# Mutating an antibody Fv against a Synechococcales nucleotidyl transferase domain protein

The target was a polymerase nucleotidyl transferase domain-containing protein from Synechococcales, or possibly one domain of it.

Target sequence: MPVHAQRYWEQRLEEDRRLLEERRQNGLKQAQAAAKALRRQWPTVRAVHCFGSVLGDGFRDHSDLDLLVDGLPPEALLDAVSLAEQAGDLPVDLKRGEDLSDDLRARLLRTSQPL

Starting Fv: VH: EVQLVQSGAEVKKPGSSVKVSCKASGYTFTDHWMHWVRQAPGQGLEWIGEILPAKGSTKYNQKFKDRATLTVDKSTSTAYMELSSLRSEDTAVYYCARMIRFQPGSALDVWGQGTLVTVSS VL: DIQMTQSPSSVSASVGDRVTITCKASQSISDYLAWYQQKPGKSPKLLIYKADNLASGVPSRFSDSGSGTDFTLTISSLQPEDFATYFCQQLLGIPFTFGGGTKVEIK

In silico complex, binder last:
Amino acid sequence: MPVHAQRYWEQRLEEDRRLLEERRQNGLKQAQAAAKALRRQWPTVRAVHCFGSVLGDGFRDHSDLDLLVDGLPPEALLDAVSLAEQAGDLPVDLKRGEDLSDDLRARLLRTSQPL
Amino acid sequence: EVQLVQSGAEVKKPGSSVKVSCKASGYTFTDHWMHWVRQAPGQGLEWIGEILPAKGSTKYNQKFKDRATLTVDKSTSTAYMELSSLRSEDTAVYYCARMIRFQPGSALDVWGQGTLVTVSS
Amino acid sequence: DIQMTQSPSSVSASVGDRVTITCKASQSISDYLAWYQQKPGKSPKLLIYKADNLASGVPSRFSDSGSGTDFTLTISSLQPEDFATYFCQQLLGIPFTFGGGTKVEIK
Repeated sequence: MPVHAQRYWEQRLEEDRRLLEERRQNGLKQAQAAAKALRRQWPTVRAVHCFGSVLGDGFRDHSDLDLLVDGLPPEALLDAVSLAEQAGDLPVDLKRGEDLSDDLRARLLRTSQPL
Repeated sequence: EVQLVQSGAEVKKPGSSVKVSCKASGYTFTDHWMHWVRQAPGQGLEWIGEILPAKGSTKYNQKFKDRATLTVDKSTSTAYMELSSLRSEDTAVYYCARMIRFQPGSALDVWGQGTLVTVSS
Repeated sequence: DIQMTQSPSSVSASVGDRVTITCKASQSISDYLAWYQQKPGKSPKLLIYKADNLASGVPSRFSDSGSGTDFTLTISSLQPEDFATYFCQQLLGIPFTFGGGTKVEIK
């Protein structure tokens, strides 16, 4: 096999991985900005956590930014998703802690990062 | 849904230039190499070149290097192919196509609908 | 440049037939080969990449065999929607050249 062809595809794969990591890092920045915006817009918000693949395990090009929010009014959910999506490029999957079972909430918090 | 939507058909005179647009939606435009391929009427497919929108990096088929220019506008998720010094043998349907990521030896998984460019005196 | 030679240029077949199309590279391309289907007036559609990987939504009646220089696309039981022109493409090195195409026509 020509060395130039192998090098071409190796560089292509390395570049794909670098761009994916950049997207993940920008997602983490989006999460921080979203948390600040959510607290500003809804003062009842007590806590914001991110969880899921943005924290490193299994992150892919189509991954969502997963947020867990305590204290968000139930009627504000769609507006909160929109606000969080405006803070960056990842689609946002936002869960109110109050809507989750105690077991599911505890599982998500064990692997989450507070914002 | 991933889509590539190209600009409309063009009729050009020899010696002029054409610029074909390709607007992407439904995926991260900056992170996939965009390829350009043409097909003369009743003929096979010919690879022109590729561009990575995130960096503007390009590679060309040497046959076209002096006449083809690939660019992008990241703000509108649009790729462009410009071909100068047109001749009658440049009459073809021009396609943009997206390459699969993370797969060495990968392929073009989404194609635009094609843009007919006719070069006649 | 790596030249890709397809044969036959056309084949007449009936629904239910087994159809084989060959693609030969002027030098080894390992398994860096893709197959596309193109219907009249439409853009190409990816069928197979990296020699033996079916693209999403492509029926299992399509398969590839071979590596190196000689590749065969097989349609195990031709369906009405399979009447089209088929192209191979090598992806080992730029320019990423295509075969000349094989038109599959109704008999």

The site lay mainly along the target's N-terminal helix, where aromatic and aliphatic residues (Y8, W9, L13, L19, L20) were interspersed with charged ones (R12, E15, D16, R18). It also took in the loop residues M1, P2 and D61.

Numbering is sequential along each chain and follows no antibody scheme. Binder residues carry a VH or VL prefix, and residues without one belong to the target. All structures and binding outcomes here came from computational prediction, and none was measured.

## Trial 1: VH M99->R and VL A51->G

In the starting design, the first parent, VH M99 in CDR-H3 rested against W9, while VL A51 in CDR-L2 had no stable contact with the target. The predicted effect of mutating both was positive, and the variant became the parent.

VH R99 kept the W9 contact, reached R12 and formed a salt bridge with D16. VL G51 stayed out of the interface. Meanwhile E15 exchanged its salt bridge with VH K55 for a hydrogen bond with VH W33. Arginine plausibly helped by combining a long stem for packing with a charge for D16, but the two mutations were not tested separately.

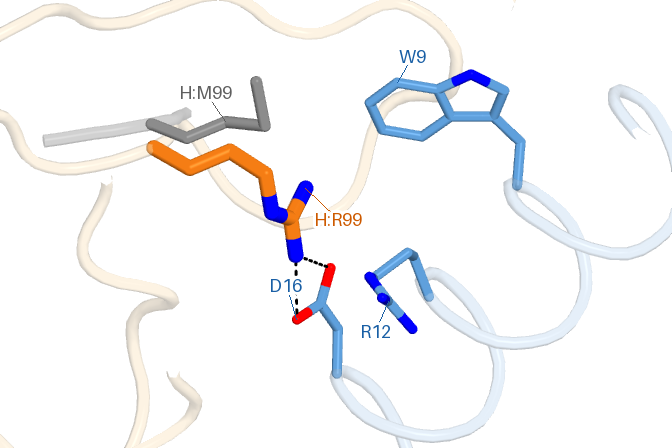
VH M99->R beside W9, R12 and D16, with the old side chain in gray, the new one in orange and target residues in blue. Dashes in these pictures mark polar contacts in a single prediction; the text counts only contacts that most of the models share.

## Trial 2: VH K55->Y

VH K55 in CDR-H2 sat near the like charge of R18. Replacing it with tyrosine had a strongly negative predicted effect, and the parent was kept.

The tyrosine lay against L19 and D61 and hydrogen-bonded to D61 and the backbone of L19 and L20. The Fv shifted, and VH W33 lost its hold on E15. In this background, the displacement probably cost more than the new contacts returned.

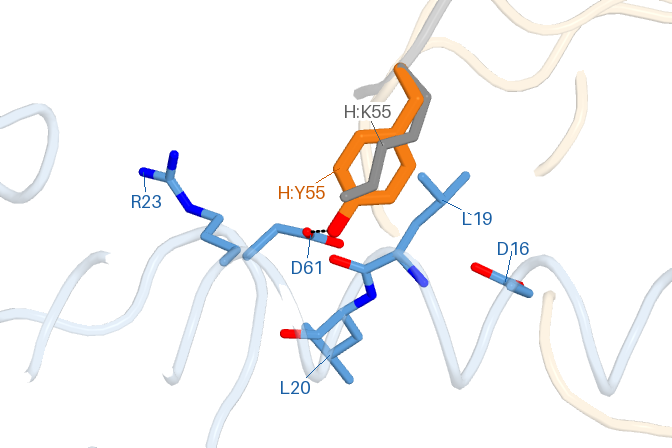
VH K55->Y with D16, L19, L20, R23 and D61, the parent overlaid on the variant's pose.

## Trial 3: VH R101->H

VH R101 in CDR-H3 formed salt bridges with D16 and D61 and a hydrogen bond to the D16 backbone. With histidine there, the predicted effect was strongly negative, so the mutation was dropped.

The variant could not be placed reliably on the target. Histidine is shorter and mostly neutral, and was probably unable to link the two aspartates.

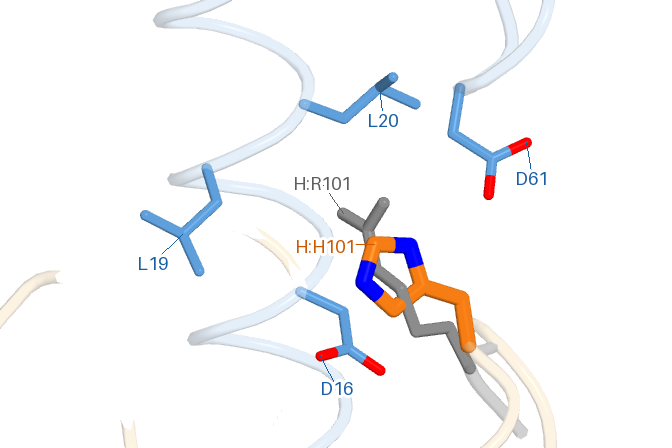
VH R101->H with D16, L19, L20 and D61.

## Trial 4: VH E50->D

VH E50 in CDR-H2 touched Y8, hydrogen-bonded to it and paired with the charge of R12. Shortening it to aspartate gave a large negative predicted effect, and glutamate stayed.

VH D50 made the same kinds of contact. Elsewhere some packing was rearranged, and the hydrogen bond from VH W33 to E15 disappeared. The shorter reach may have strained the surrounding fit, but the contacts did not explain so large a penalty.

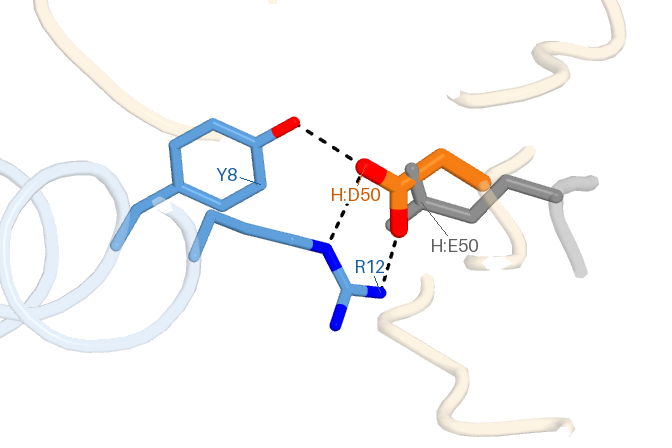
VH E50->D with Y8 and R12.

## Trial 5: VH R101->Y

VH R101, the link between D16 and D61, was changed to tyrosine. The prediction was strongly negative relative to the parent, which was retained.

No dependable pose emerged. Tyrosine can donate a hydrogen bond but carries no positive charge. Together with the histidine result, this suggested that the acidic pair called for a long, cationic side chain.

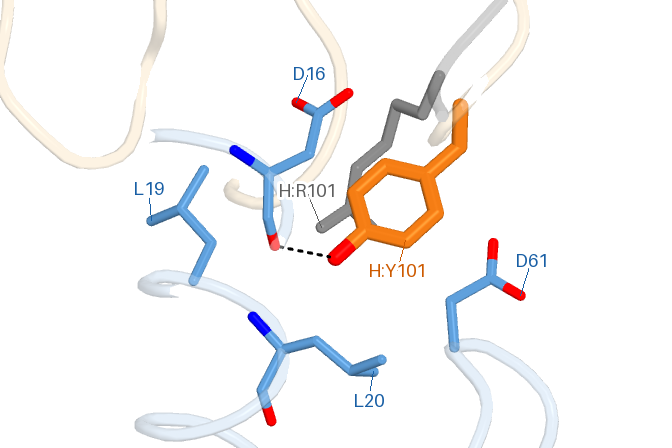
VH R101->Y with D16, L19, L20 and D61.

## Trial 6: VL G93->D

VL G93 in CDR-L3 had no persistent contact with the target. The predicted effect of aspartate was about neutral, and the parent stood.

VL D93 hydrogen-bonded to H4, while VL L92 lost contact with P2. These changes may have cancelled, or a hydrogen bond at the edge of the site may have been worth little in competition with water.

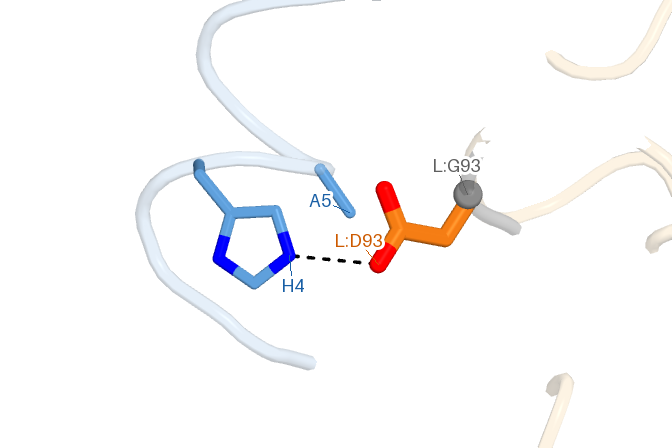
VL G93->D with H4 and A5.

## Trial 7: VH Q103->L, VL L91->R and VL L92->H

VH Q103 in CDR-H3 only grazed W9 and L13. In CDR-L3, the backbone of VL L91 hydrogen-bonded to W9, and VL L92 covered M1, P2 and A5. Together the three mutations had a strongly negative predicted effect, and none was kept.

The variant's position on the target was uncertain. Putting charged or polar groups in place of two leucines near a largely nonpolar patch was a plausible cause, although no single mutation could be blamed.

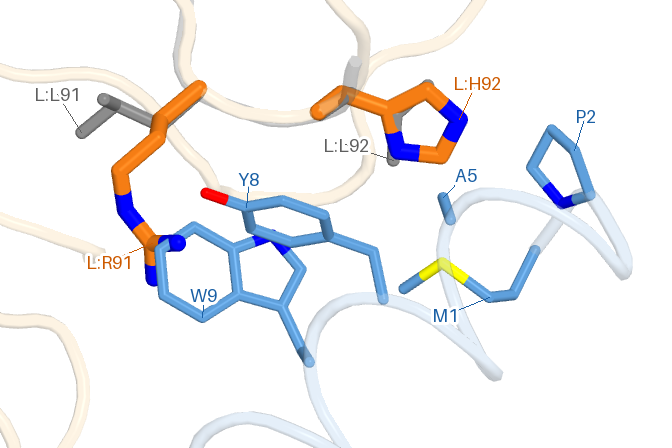
VL L92->H and VL L91->R with M1, P2, A5, Y8 and W9, the variant overlaid on the parent's pose.

## Trial 8: VH D31->S

VH D31 in CDR-H1 lay against L19. Serine produced a positive predicted effect and was carried into the new parent.

VH S31 made only glancing contact with D16, L19 and D61, and VH A54 settled against L19. The aspartate had been close to D61 in the starting design, so the likely benefit was the removal of a negative charge from an acidic neighborhood.

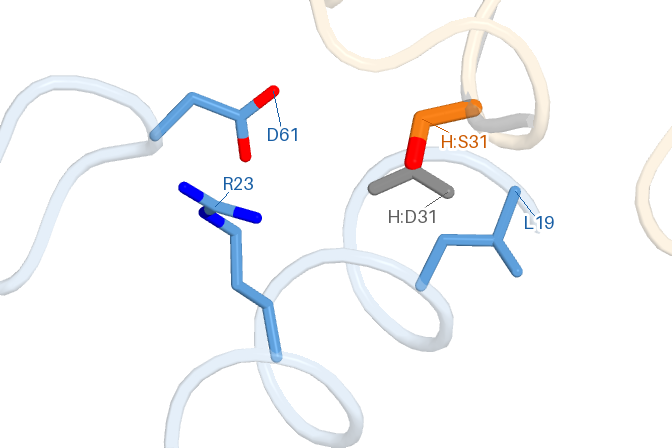
VH D31->S with L19, R23 and D61.

## Trial 9: VH W33->F, VH G105->A and VL I94->T

VH W33 in CDR-H1 leaned on R12 and hydrogen-bonded to E15. VH G105 in CDR-H3 brushed W9, and VL I94 in CDR-L3 touched Y8. The combined predicted effect was strongly negative, leaving the parent in place.

All three replacements stayed in touch with R12, W9 and Y8 respectively, but phenylalanine lacked the ring NH that had bonded to E15. VH S57 bonded to E15 instead. D16 lost its salt bridge with VH R99 and its backbone hydrogen bond with VH R101. These polar losses may have driven the result, though each mutation's share was unresolved.

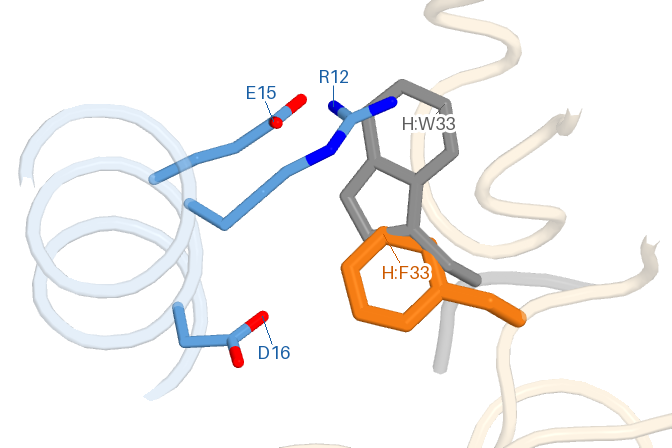
VH W33->F with R12, E15 and D16.

## Trial 10: VH E50->Y and VH F102->W

VH E50 engaged Y8 and R12. VH F102 in CDR-H3 lay over D16 and L20, with its backbone hydrogen-bonded to D16. Enlarging both residues had a large negative predicted effect, and the pair was discarded.

The Fv took a different pose, with VH Y50 hydrogen-bonded to E85 and VH W102 against N26, G88 and D89. One or both of the bulkier side chains probably did not fit the original interface.

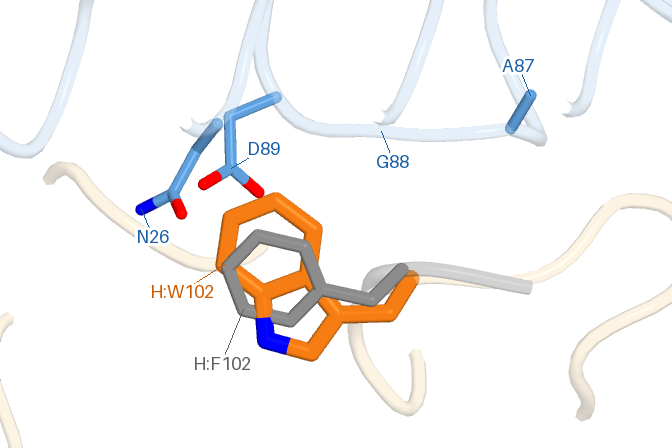
VH F102->W with N26, A87, G88 and D89, the parent overlaid on the variant's pose.

## Trial 11: VH H32->Y, VH K55->Y and VL G93->D

Neither VH H32 in CDR-H1 nor VL G93 made a lasting target contact, and VH K55 still sat near R18. For the three mutations together the predicted effect was positive, and all passed into the parent.

VH Y32 lightly touched D61, VH Y55 rested on L19, and VL D93 hydrogen-bonded to H4. The salt bridge from VH E50 to R12 was lost. VH Y55 replaced a likely repulsion with nonpolar packing, this time without the shift seen in trial 2. The serine now at VH 31 or either companion mutation may have allowed that, but this trial did not isolate the source of the gain.

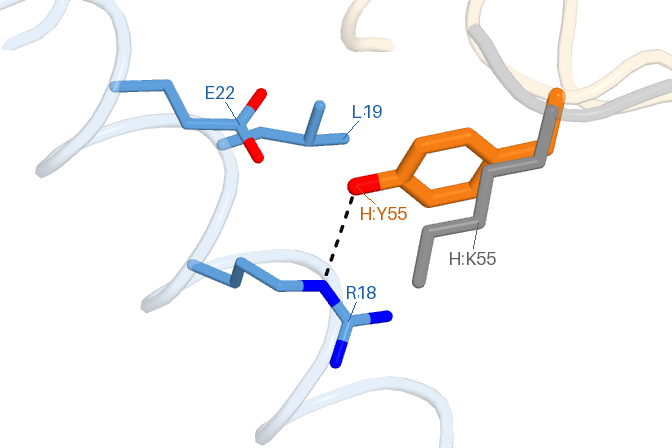
VH K55->Y with R18, L19 and E22.

## Trial 12: VH E50->N and VL Y32->L

VH E50 hydrogen-bonded to Y8, and VL Y32 in CDR-L1 lay against M1 and W9. The predicted effect of the double mutation came out strongly negative, and the parent was unchanged.

There was no reliable pose from which to read contacts. Either the shorter, uncharged partner for Y8 or the loss of an aromatic ring beside W9 could have contributed.

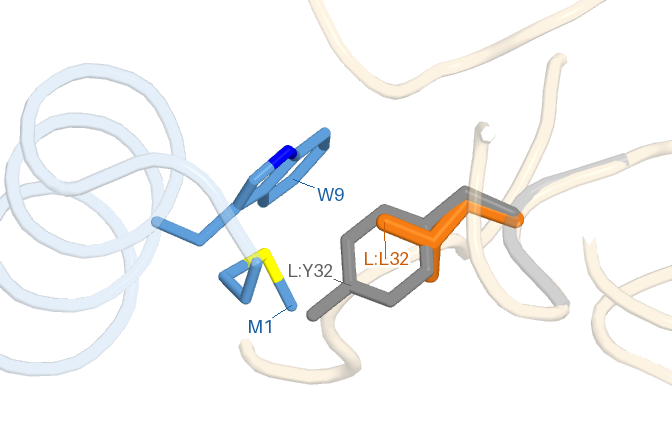
VL Y32->L with M1 and W9, the variant overlaid on the parent's pose.

## Trial 13: VH Y55->A and VH R99->L

VH Y55 covered L19, while VH R99 lay along W9 and R12, close to the latter's positive charge. Mutating both gave a negative predicted effect, and neither change was adopted.

VH A55 had no stable contact, and VH L99 touched W9 but not R12. VH E50 regained its salt bridge with R12. The lost packing at L19 and R12 apparently outweighed that bridge and any relief from repulsion.

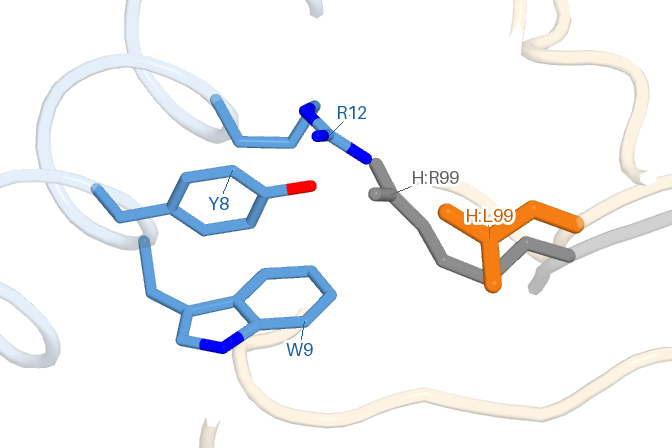
VH R99->L with Y8, W9 and R12.

## Trial 14: VL I94->L

In this parent, VL I94 only skimmed Y8. Leucine left the prediction essentially unchanged, so isoleucine was kept.

VL L94 sat more fully against Y8, and VL D93 added packing with H4. The extra contact brought no evident benefit, which suggested that either aliphatic shape served here.

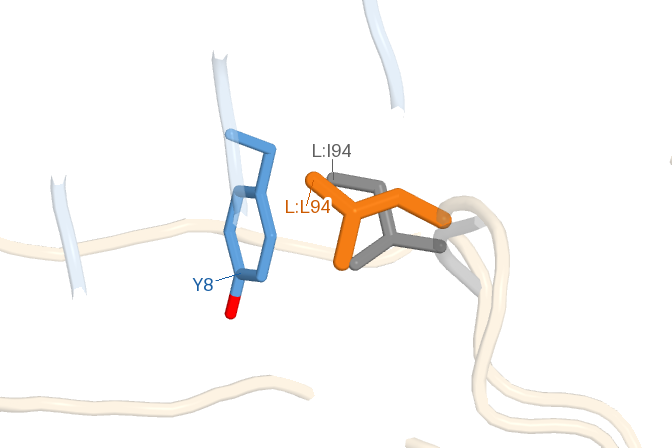
VL I94->L with Y8.

## Trial 15: VH Y55->A

VH Y55, which rested on L19, was cut back to alanine on its own. A strongly negative predicted effect followed, and tyrosine was retained.

VH A55 still touched L19, but VH A54 no longer did. Hydrogen bonds from VH T28 to D61 and from VH W33 to E15 gave way to ones from VH S31 and VH S57, and VH E50 again paired with R12. The ring probably supported the arrangement of neighboring loops. Why the penalty was milder alongside VH R99->L was unclear, although that variant had not lost the VH W33 bond.

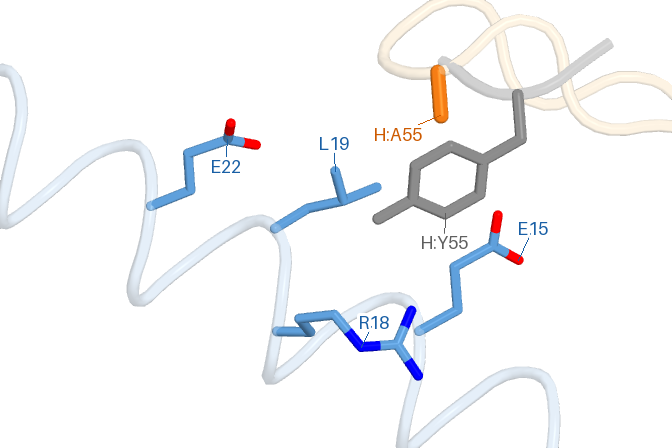
VH Y55->A with E15, R18, L19 and E22.

## Trial 16: VL Y32->R

VL Y32 contacted M1 and W9. With arginine in its place the predicted effect was negative, and the parent was kept.

VL R32 found no steady partner. VL D93 gained contact with A5, while VH T28 lost its hydrogen bond to D61. Arginine can stack on tryptophan, but this nonpolar patch seemed better served by a rigid aromatic ring.

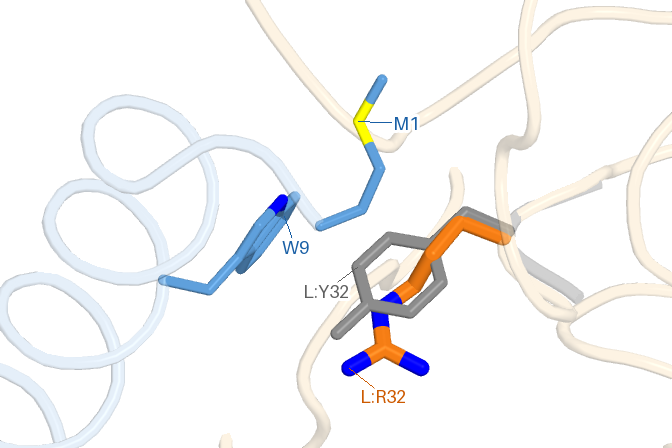
VL Y32->R with M1 and W9.

## Trial 17: VH E50->V, VH R99->W and VH F102->R

VH E50 hydrogen-bonded to Y8, VH R99 lay along W9 and R12, and VH F102 covered D16 and L20. Changing all three had a strongly negative predicted effect, and the variant was set aside.

No trustworthy placement was obtained. Valine could not supply the hydrogen bond, tryptophan may have crowded W9, and arginine would have brought charge toward L20 and the cationic R17. Any of these could have mattered.

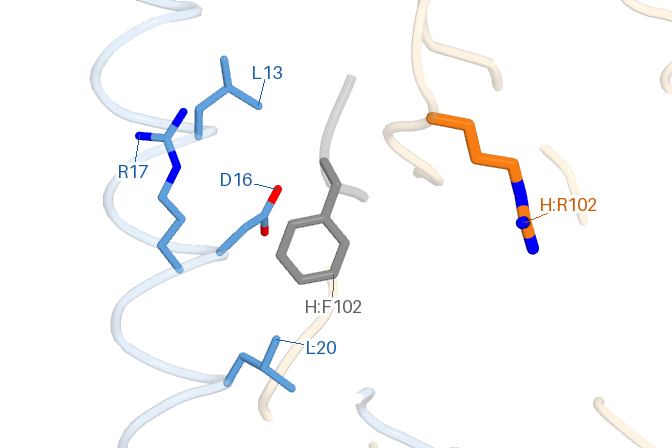
VH F102->R with L13, D16, R17 and L20, the variant overlaid on the parent's pose.

## The final design

The best design was the parent established in trial 11. It carried VH D31->S, VH H32->Y, VH K55->Y, VH M99->R, VL A51->G and VL G93->D. Relative to the start, their combined predicted effect was strongly positive, and the interface was modelled with confidence.

Final Fv: VH: EVQLVQSGAEVKKPGSSVKVSCKASGYTFTSYWMHWVRQAPGQGLEWIGEILPAYGSTKYNQKFKDRATLTVDKSTSTAYMELSSLRSEDTAVYYCARRIRFQPGSALDVWGQGTLVTVSS VL: DIQMTQSPSSVSASVGDRVTITCKASQSISDYLAWYQQKPGKSPKLLIYKGDNLASGVPSRFSDSGSGTDFTLTISSLQPEDFATYFCQQLLDIPFTFGGGTKVEIK

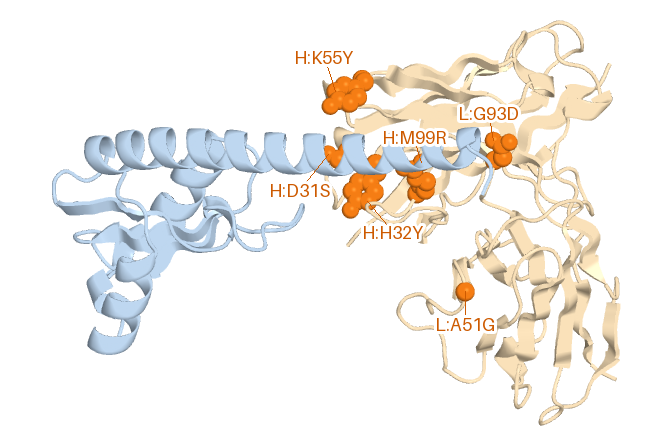
The whole final complex, with the target in pale blue, the binder in pale orange and side chains that differ from the start as orange spheres.

## What this target wants from a binder

At the acidic pair D16 and D61, the predictions favored arginine at VH 101, where neither histidine nor tyrosine could substitute, and neutral serine over aspartate at VH 31. Facing Y8, they favored glutamate at VH 50, where even aspartate was costly.

Around W9 and the N-terminus, the preferred surface was largely nonpolar, with tyrosine favored over arginine at VL 32 and further packing from VL L92, VL F96 and VH P104. At L19, tyrosine at VH 55 was much better than alanine in the final background, although it had been much worse than lysine in an earlier one.

The favored designs also had arginine at VH 99 along W9 and R12, tryptophan at VH 33 donating a hydrogen bond to E15, and phenylalanine at VH 102 over D16 and L20. These preferences were less certain because the positions changed only in combinations. VL 93 accepted glycine or aspartate, and VL 94 isoleucine or leucine.

The predictions argued against removing the cation between D16 and D61, placing an acid near them, or putting charge into the VL packing around W9. New contacts were also a poor guide when they came with a displaced pose or the loss of established hydrogen bonds along the helix.